Biochemist: A methionine sits just before the terminal glycines of our target, the thiamine biosynthesis protein ThiS from Anaplasma ovis.

The target is: MKDVIDIKINGEKREIPAGSSLQHAVKEYECSAPFAVTVNNVLVTKAQYSEYALRSGDVVDIVYPMQGG

The starting antibody Fv is: VH: QVQLPESGPRLVKPSETLSLTCSVSGESIDNVRYAWTWIRQHPGKGLEWIGNINVIGWIYYSPSLKTRLTISIDTSKNQFYLRLNSATAADTAVYYCAREEQIYIKKGTPDFLIDVWGQGTTVTVSS VL: DIVMTQSPLSLPVTPGEPASISCRSSQSLLDKKGYSYLDWYLQKPGQSPQLLIYLASNRLSGVPDRFSGSGSGTYFTLKISRVEAEDVGVYYCMQAQDSPYTFGQGTKVEIK

Predicted complex (target, then binder):
């Protein structure tokens, strides 16, 4: 019985429990706003994190704005 | 493998618009970890960062050029563009397109590296 | 804008000997986590710039270990432990702490 899926987060391979949400994956990162999160190059809003079920092969990126101005 | 050739008119008259295209080959421009960047090098002077754009739609301009500057991207053509209105002799330079890559030092700590540069194209602003 | 000042502007070198280039910023390049946002580039004759060092001291993959960067805050140094003929060109520091990114004037390294 397979209980894990393989994903990438910020270029790093990760094994996580099958059925994990994007919220669980992002919480492992100490993130300070502002940032954006994409799955497979598609933006996912913060309101969607807990409902977004990750699948094996998903690529998650936490994207930050340029500093300053 | 990744190449960033610049193209556009090499001679621009004063007060006209300087327009350049960067054609990205060897990879897709549609990657959220990259910002697509313009940098120029003035004759006998150093380098000047102009601005960048990413596919999320975040755009940053050098304040000194901001009022005349437009940077845009077309993912379907794998290209990004520079437009600089009201050109003057001070805009004469070698123009580079480049790729800025977001990397991660630690969880949640990004850095941005200008790691791939085009070959450069000389634009002269003269009557 | 943060002003970046390099010294020297011209650096004739003998192959096999060390070389040192300094870069000073008008404002601190430190962030709250202690990283200094200072990068070094080399522009070889007839070529585009290439990144060598990022965050003051990290060599980009493929850059020879004779290149080393050091410094923090407002003063930074690039050292070449044993200069080779292929190391000639113009070296630029660049700050990435605050937009717009700004470059030093360049240091031309050449064989004497």
């Amino acid at each position: 019985m397979k209980d894990v899926i393989d994903i990438k987060i910020n270029g790093e391979k990760r094994e996580i429990p099958a059925g994990s949400s994007l919220q669980h994956a992002v919480k492992e990162y100490e993130c300070s706003a502002p940032f954006a999160v994409t799955v497979n190059n598609v933006l996912v809003t913060k309101a969607q994190y807990s409902e977004y079920a990750l699948r094996s092969g998903d690529v998650v990126d936490i994207v930050y704005p340029m500093q300053g101005g | 493998q990744v190449q960033l050739p610049e193209s556009g008119p090499r001679l621009v008259k004063p007060s006209e618009t300087l327009s350049l295209t960067c054609s990205v080959s060897g990879e897709s421009i549609d990657n959220v970890r990259y910002a697509w960047t313009w940098i120029r090098q003035h004759p006998g002077k150093g380098l000047e960062w102009i601005g960048n754009i990413n596919v999320i739609g975040w755009i940053y301009y050098s304040p000194s050029l901001k009022t005349r500057l437009t940077i845009s991207i077309d993912t379907s053509k794998n290209q990004f563009y520079l437009r600089l209105n009201s050109a003057t002799a001070a805009d004469t330079a070698v123009y580079y397109c480049a790729r800025e890559e977001q990397i991660y030092i630690k969880k949640g700590t990004p850095d941005f590296l200008i790691d791939v540069w085009g070959q450069g194209t000389t634009v002269t602003v003269s009557s | 804008d943060i002003v970046m000042t390099q010294s020297p502007l011209s650096l004739p070198v003998t192959p096999g000997e060390p070389a040192s280039i300094s870069c000073r910023s008008s404002q601190s390049l430190l962030d709250k986590k202690g990283y200094s946002y200072l990068d070094w580039y080399l522009q070889k004759p007839g070529q585009s710039p290439q990144l060598l060092i990022y965050l003051a001291s990290n060599r980009l993959s493929g850059v020879p270990d004779r290149f080393s960067g050091s410094g923090s805050g407002t003063y930074f140094t690039l050292k070449i432990s044993r200069v080779e003929a292929e190391d000639v060109g113009v070296y630029y520091c660049m700050q990435a702490q605050d937009s717009p990114y700004t470059f030093g004037q360049g240091t031309k390294v050449e064989i004497k």

How do they meet?

Structural biologist: That methionine, M66, lies against H:W49, H:Y60, L:S99 and L:Y101, while heavy-chain loops cover I62 through P65. H: and L: mark the antibody's heavy and light chains, each numbered sequentially; target residues have no prefix. All structures and outcomes here are computed, not measured.

Biochemist: Would H:I56A, H:Q102M, H:Y104L and L:Q97T compromise the hold?

Structural biologist: Yes, the predicted hold weakens. H:Q102 and H:Y104 give up hydrogen bonds to N10 and the I62 and Y64 backbone, which greasy side chains cannot make. The alanine loses V63, while position L:97 still only grazes Q67. The lost bonds may matter, but no replacement is isolated.

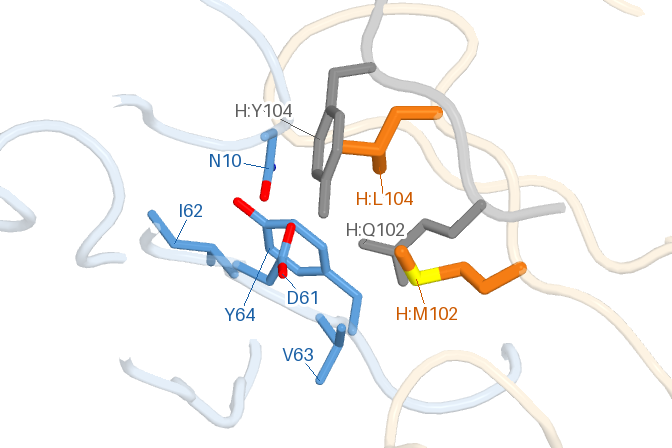
H:Y104L and H:Q102M, old side chains gray and new orange, with target N10, I62 and Y64 in blue. These views use one predicted model apiece and draw its polar contacts as dashes; a bond that most other predictions lack is treated as absent in the text.

Biochemist: With H:K107P, L:D98Q and L:Y101W, should we expect improvement?

Structural biologist: Yes, improvement is expected, making this the running best. Proline stays against E28 and Y29 without lysine's hydrogen bond to the E28 backbone. Glutamine reaches G69, and tryptophan offers M66 a broader ring. Any of them could be responsible.

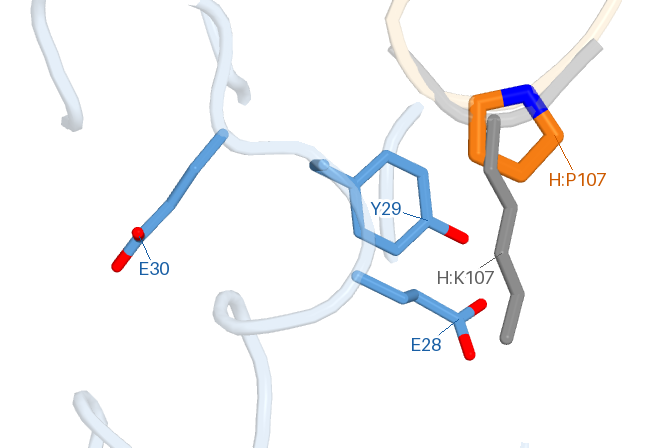
H:K107P beside target E28, Y29 and E30.

Biochemist: Which binds more strongly, H:Y60A or the running best?

Structural biologist: The running best, by prediction. Tyrosine rests on M66 and hydrogen-bonds to its backbone, whereas alanine hardly reaches it. Light-chain contacts with Q67 and G69 also vanish. A methyl group seems too small here.

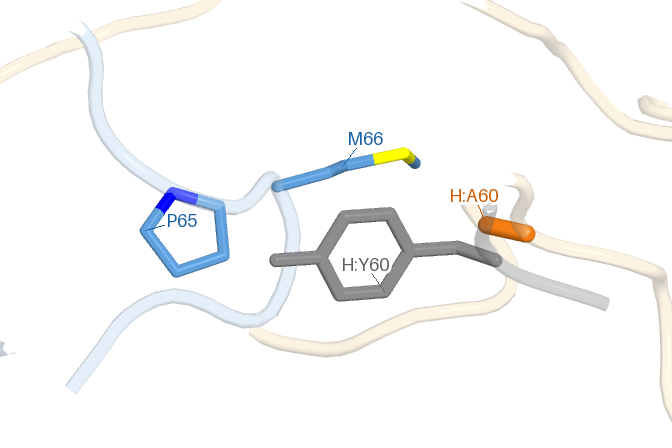
H:Y60A beside target P65 and M66.

Biochemist: Do H:N31D, H:N54F and L:Q98L leave binding unchanged?

Structural biologist: Yes, predicted binding is about level, so the running best stays. Phenylalanine settles against V63 as H:I56 leaves it, leucine meets Q67 instead of G69, and aspartate loses a faint touch on N41. H:Y104 also loses contacts, so gains and losses may cancel.

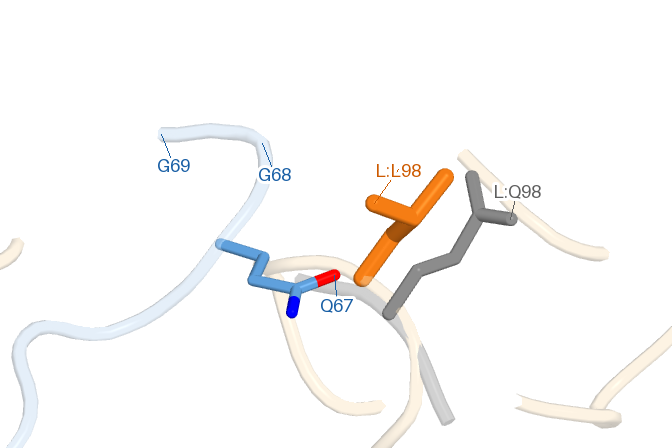
L:Q98L with target Q67, G68 and G69.

Biochemist: Would H:N52Y, H:Y60I, H:Q102F and H:Y104F be worth keeping?

Structural biologist: No, modelled binding falls sharply. H:Y52 takes over the M66 contacts that position H:60 abandons. Both phenylalanines lie against I62 and Y64, but cannot make their predecessors' backbone hydrogen bonds. Covering polar backbone without partnering it is a plausible cost.

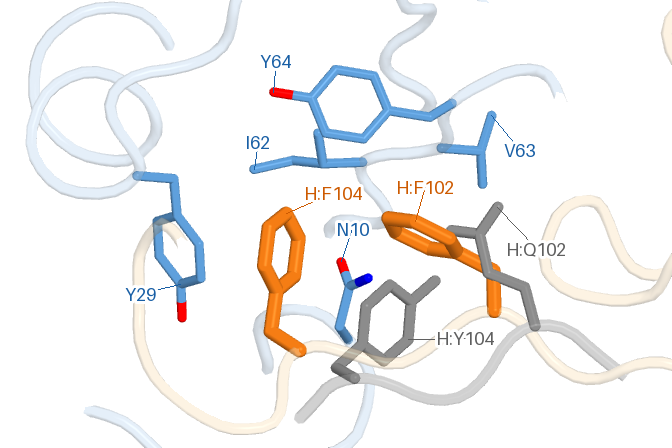
H:Y104F and H:Q102F with target N10, Y29 and I62 through Y64.

Biochemist: Any binding benefit from L:Q98G?

Structural biologist: Neither benefit nor harm is predicted. The G69 contact goes, as does the backbone bond from L:S99 to Q67, while H:F112 picks up Y64. This glutamine's side chain looks dispensable, though it stays in the running best.

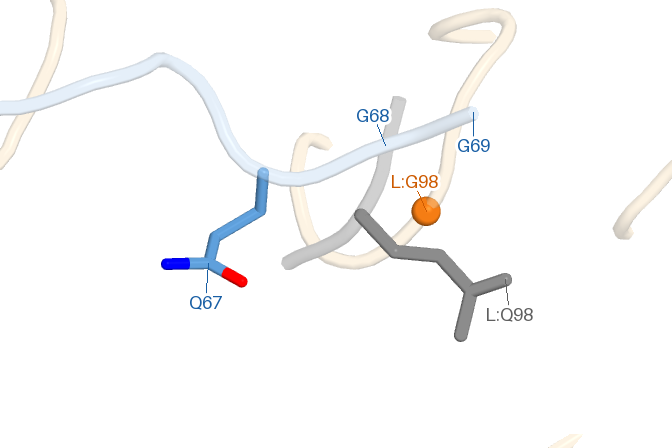
L:Q98G with target Q67 through G69.

Biochemist: Would H:Y60W, H:G108V, L:Q97T and L:W101L loosen the grip?

Structural biologist: Yes, a looser grip is expected. Valine leans on Y29 but loses glycine's backbone bond to Y64, and the salt bridge from H:R33 to D61 breaks. H:W60 covers P65 and M66 without tyrosine's hydrogen bond. Leucine still meets M66 and threonine still skims Q67. The blame cannot be apportioned.

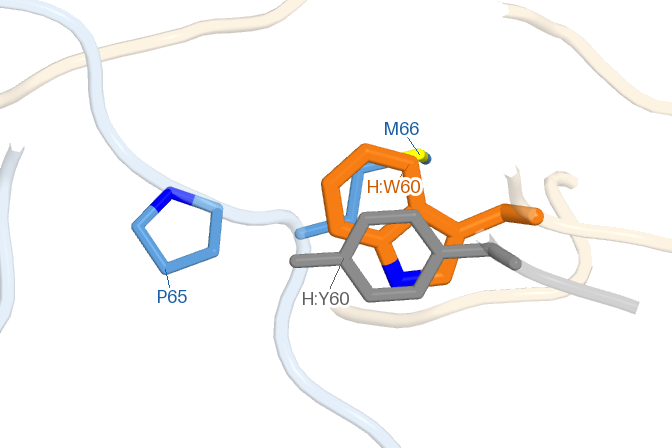
H:Y60W beside target P65 and M66.

Biochemist: Should we expect H:D30F to improve the binder?

Structural biologist: No, expect no meaningful change. A backbone hydrogen bond to N41 gives way to packing against that same residue, apparently an even trade. The aspartate stays.

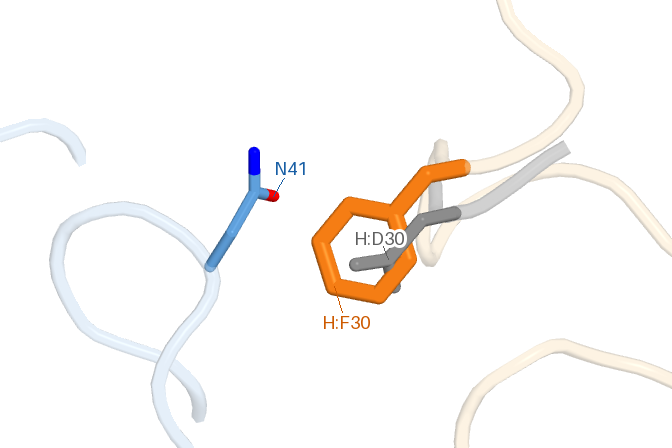
H:D30F beside target N41.

Biochemist: How does the mutant with H:Q102W, H:F112M and L:S99Y rank against the running best?

Structural biologist: Far lower in predicted binding. Beforehand, H:Q102 bonds to the I62 and Y64 backbone, H:F112 touches M66, and L:S99 pairs backbones with Q67. The mutant cannot be placed reliably on the target, so there are no new contacts to explain the drop.

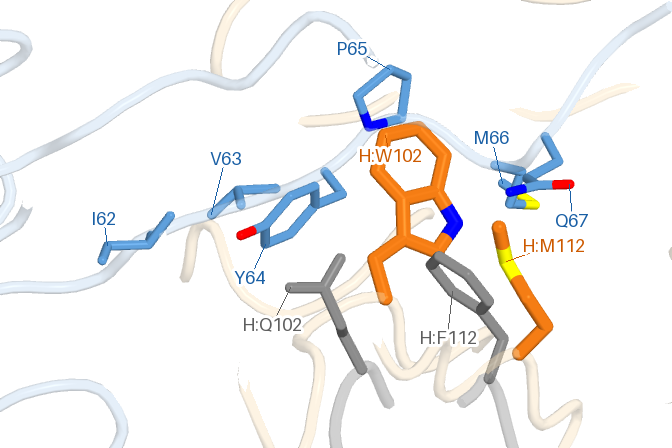
H:Q102W and H:F112M with target I62 through Q67.

Biochemist: Is binding unchanged by H:V32L, H:R33E, H:N52M and H:W58I?

Structural biologist: No, computed binding drops steeply, and again the pose is too uncertain to read. In the running best, H:V32 touches T38, D61 and V63, H:R33 pairs with D61, H:N52 brushes M66, and H:W58 spans F35, A36 and V63 through P65. Putting a negative charge near D61 and removing that broad ring are both suspects.

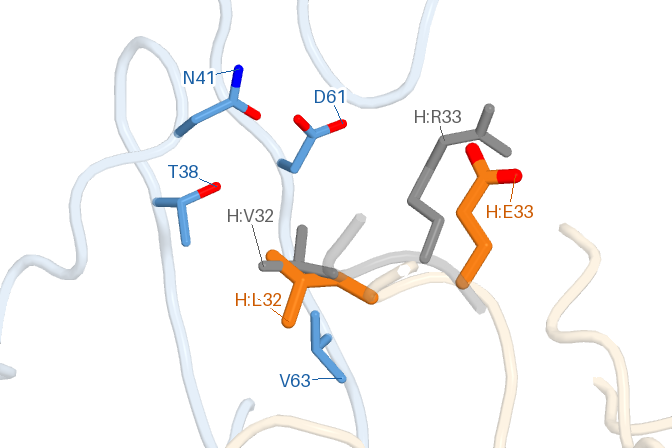
H:V32L and H:R33E with target T38, N41, D61 and V63.

Biochemist: Would H:E100I be worth adopting?

Structural biologist: Yes, predicted binding improves, and it joins the running best. Glutamate has no lasting contact, whereas isoleucine nestles against M66, as H:A35 and H:N52 now do. Methionine probably prefers a nonpolar neighbour to a carboxylate. The gain comes although H:W49 leaves M66 and the D61 salt bridge lapses.

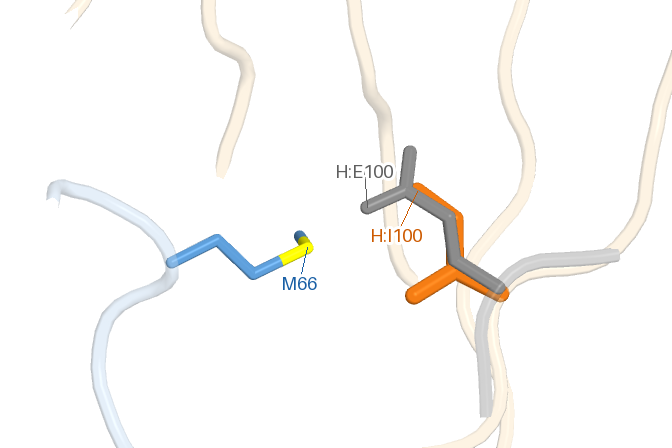
H:E100I beside target M66.

Biochemist: Any benefit from H:I56L, H:Y60F, H:Y104D and L:A96N?

Structural biologist: Yes, a predicted benefit, so all are carried forward. Leucine keeps V63. Phenylalanine covers P65 through Q67, and H:N52 supplies the bond to the M66 backbone that tyrosine gives up. Aspartate leaves I62 and Y64 but hydrogen-bonds to N10, while L:N96 newly pairs backbones with G69. H:I100 loses M66, so its earlier gain may partly reflect removing glutamate. Credit here belongs to the group.

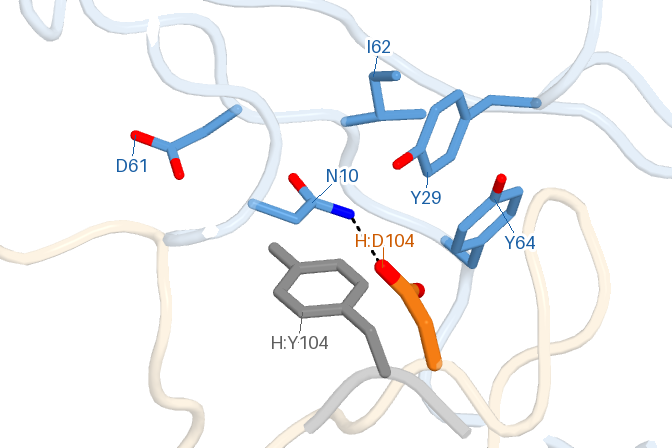
H:Y104D with target N10, I62 and Y64.

Biochemist: Would H:F60R, H:P107K and H:P110I compromise the hold?

Structural biologist: Yes, severely, in the prediction. Arginine gives up the ring's cover of P65 through Q67, and neighbouring contacts with M66 go too. Lysine gains a salt bridge to E28 but approaches the positive R14, while isoleucine keeps Y64. The missing ring and charge repulsion may both contribute.

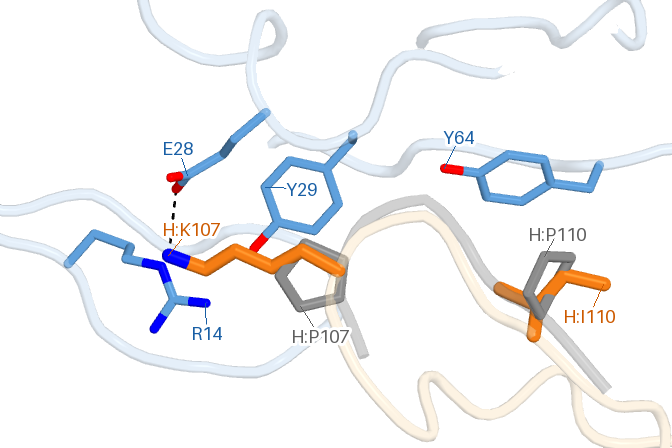
H:P107K and H:P110I with target R14, E28, Y29 and Y64.

Biochemist: If we introduce H:G108Q, should the binder improve?

Structural biologist: No, expect a decline. Glycine sits lightly against E28 through C31 and Y64. Glutamine hydrogen-bonds to Y29, but H:P107 comes off E28 and Y29, and H:W58 off F35. Making room for a side chain seems to displace the loop, outweighing the new bonds.

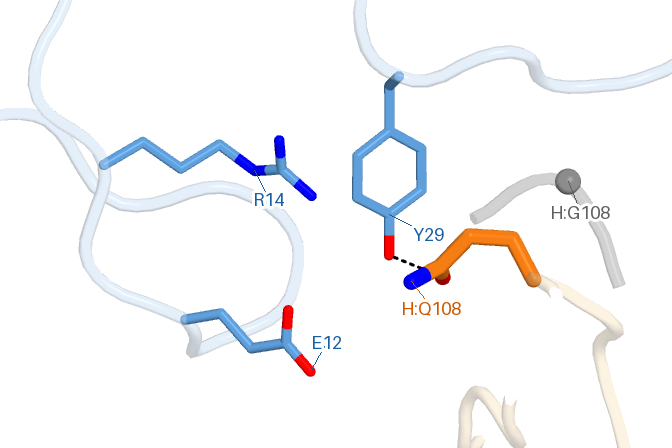
H:G108Q, with the old binder laid onto the new pose, near target E12, R14 and Y29.

Biochemist: Which is stronger, the running best or a mutant with H:W58F, H:F60Y and H:P110I?

Structural biologist: The running best is predicted to be stronger. The smaller ring at H:58 loses A36 and M66. Tyrosine regains its bond to the M66 backbone as H:N52 loses its own, and isoleucine keeps Y64. Reduced cover around M66 may explain the decline, though no single replacement can be blamed.

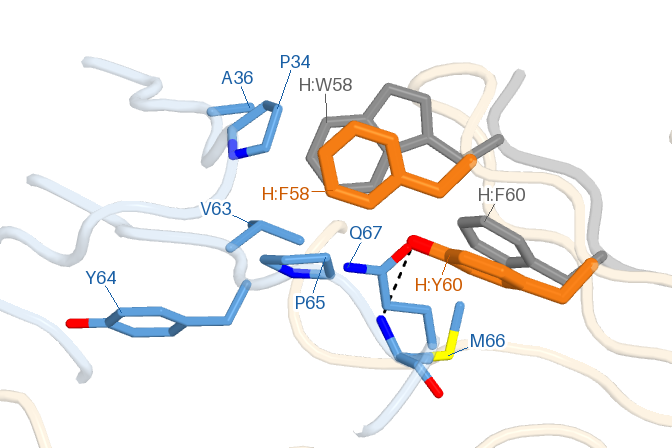
H:W58F and H:F60Y with target A36 and V63 through Q67.

Biochemist: Which design is best overall?

Structural biologist: The one carrying H:I56L, H:Y60F, H:E100I, H:Y104D, H:K107P, L:A96N, L:D98Q and L:Y101W. It is predicted to bind far better than the start, with a confidently modelled interface.

Its sequence is: VH: QVQLPESGPRLVKPSETLSLTCSVSGESIDNVRYAWTWIRQHPGKGLEWIGNINVLGWIFYSPSLKTRLTISIDTSKNQFYLRLNSATAADTAVYYCARIEQIDIKPGTPDFLIDVWGQGTTVTVSS VL: DIVMTQSPLSLPVTPGEPASISCRSSQSLLDKKGYSYLDWYLQKPGQSPQLLIYLASNRLSGVPDRFSGSGSGTYFTLKISRVEAEDVGVYYCMQNQQSPWTFGQGTKVEIK

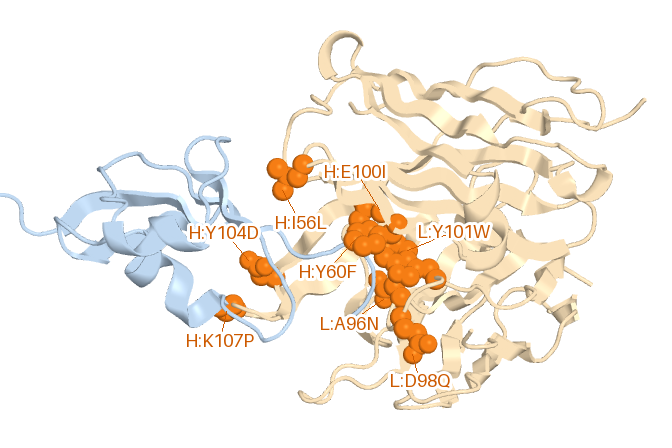
The final complex, target pale blue and binder pale orange, with side chains that differ from the start as orange spheres.

Biochemist: What does this target want from a binder?

Structural biologist: The predictions favor nonpolar cover over V63 through M66, with partners for the exposed backbone. Single replacements support isoleucine over glutamate at H:100, a ring over alanine at H:60, and glycine over glutamine at H:108. Positions H:30 and L:98 appear tolerant.

Grouped replacements and contacts suggest, less firmly, a broad tryptophan at H:58, phenylalanines at H:60 and H:112, and amides at H:102 and H:52 to bond with the target backbone. Around them, H:R33 pairs with D61, H:D104 bonds to N10, and the light chain holds Q67 and G69 by their backbone. The predictions argue against stripping hydrogen bonding from H:102, shrinking H:58, crowding H:108, or placing charge beside M66.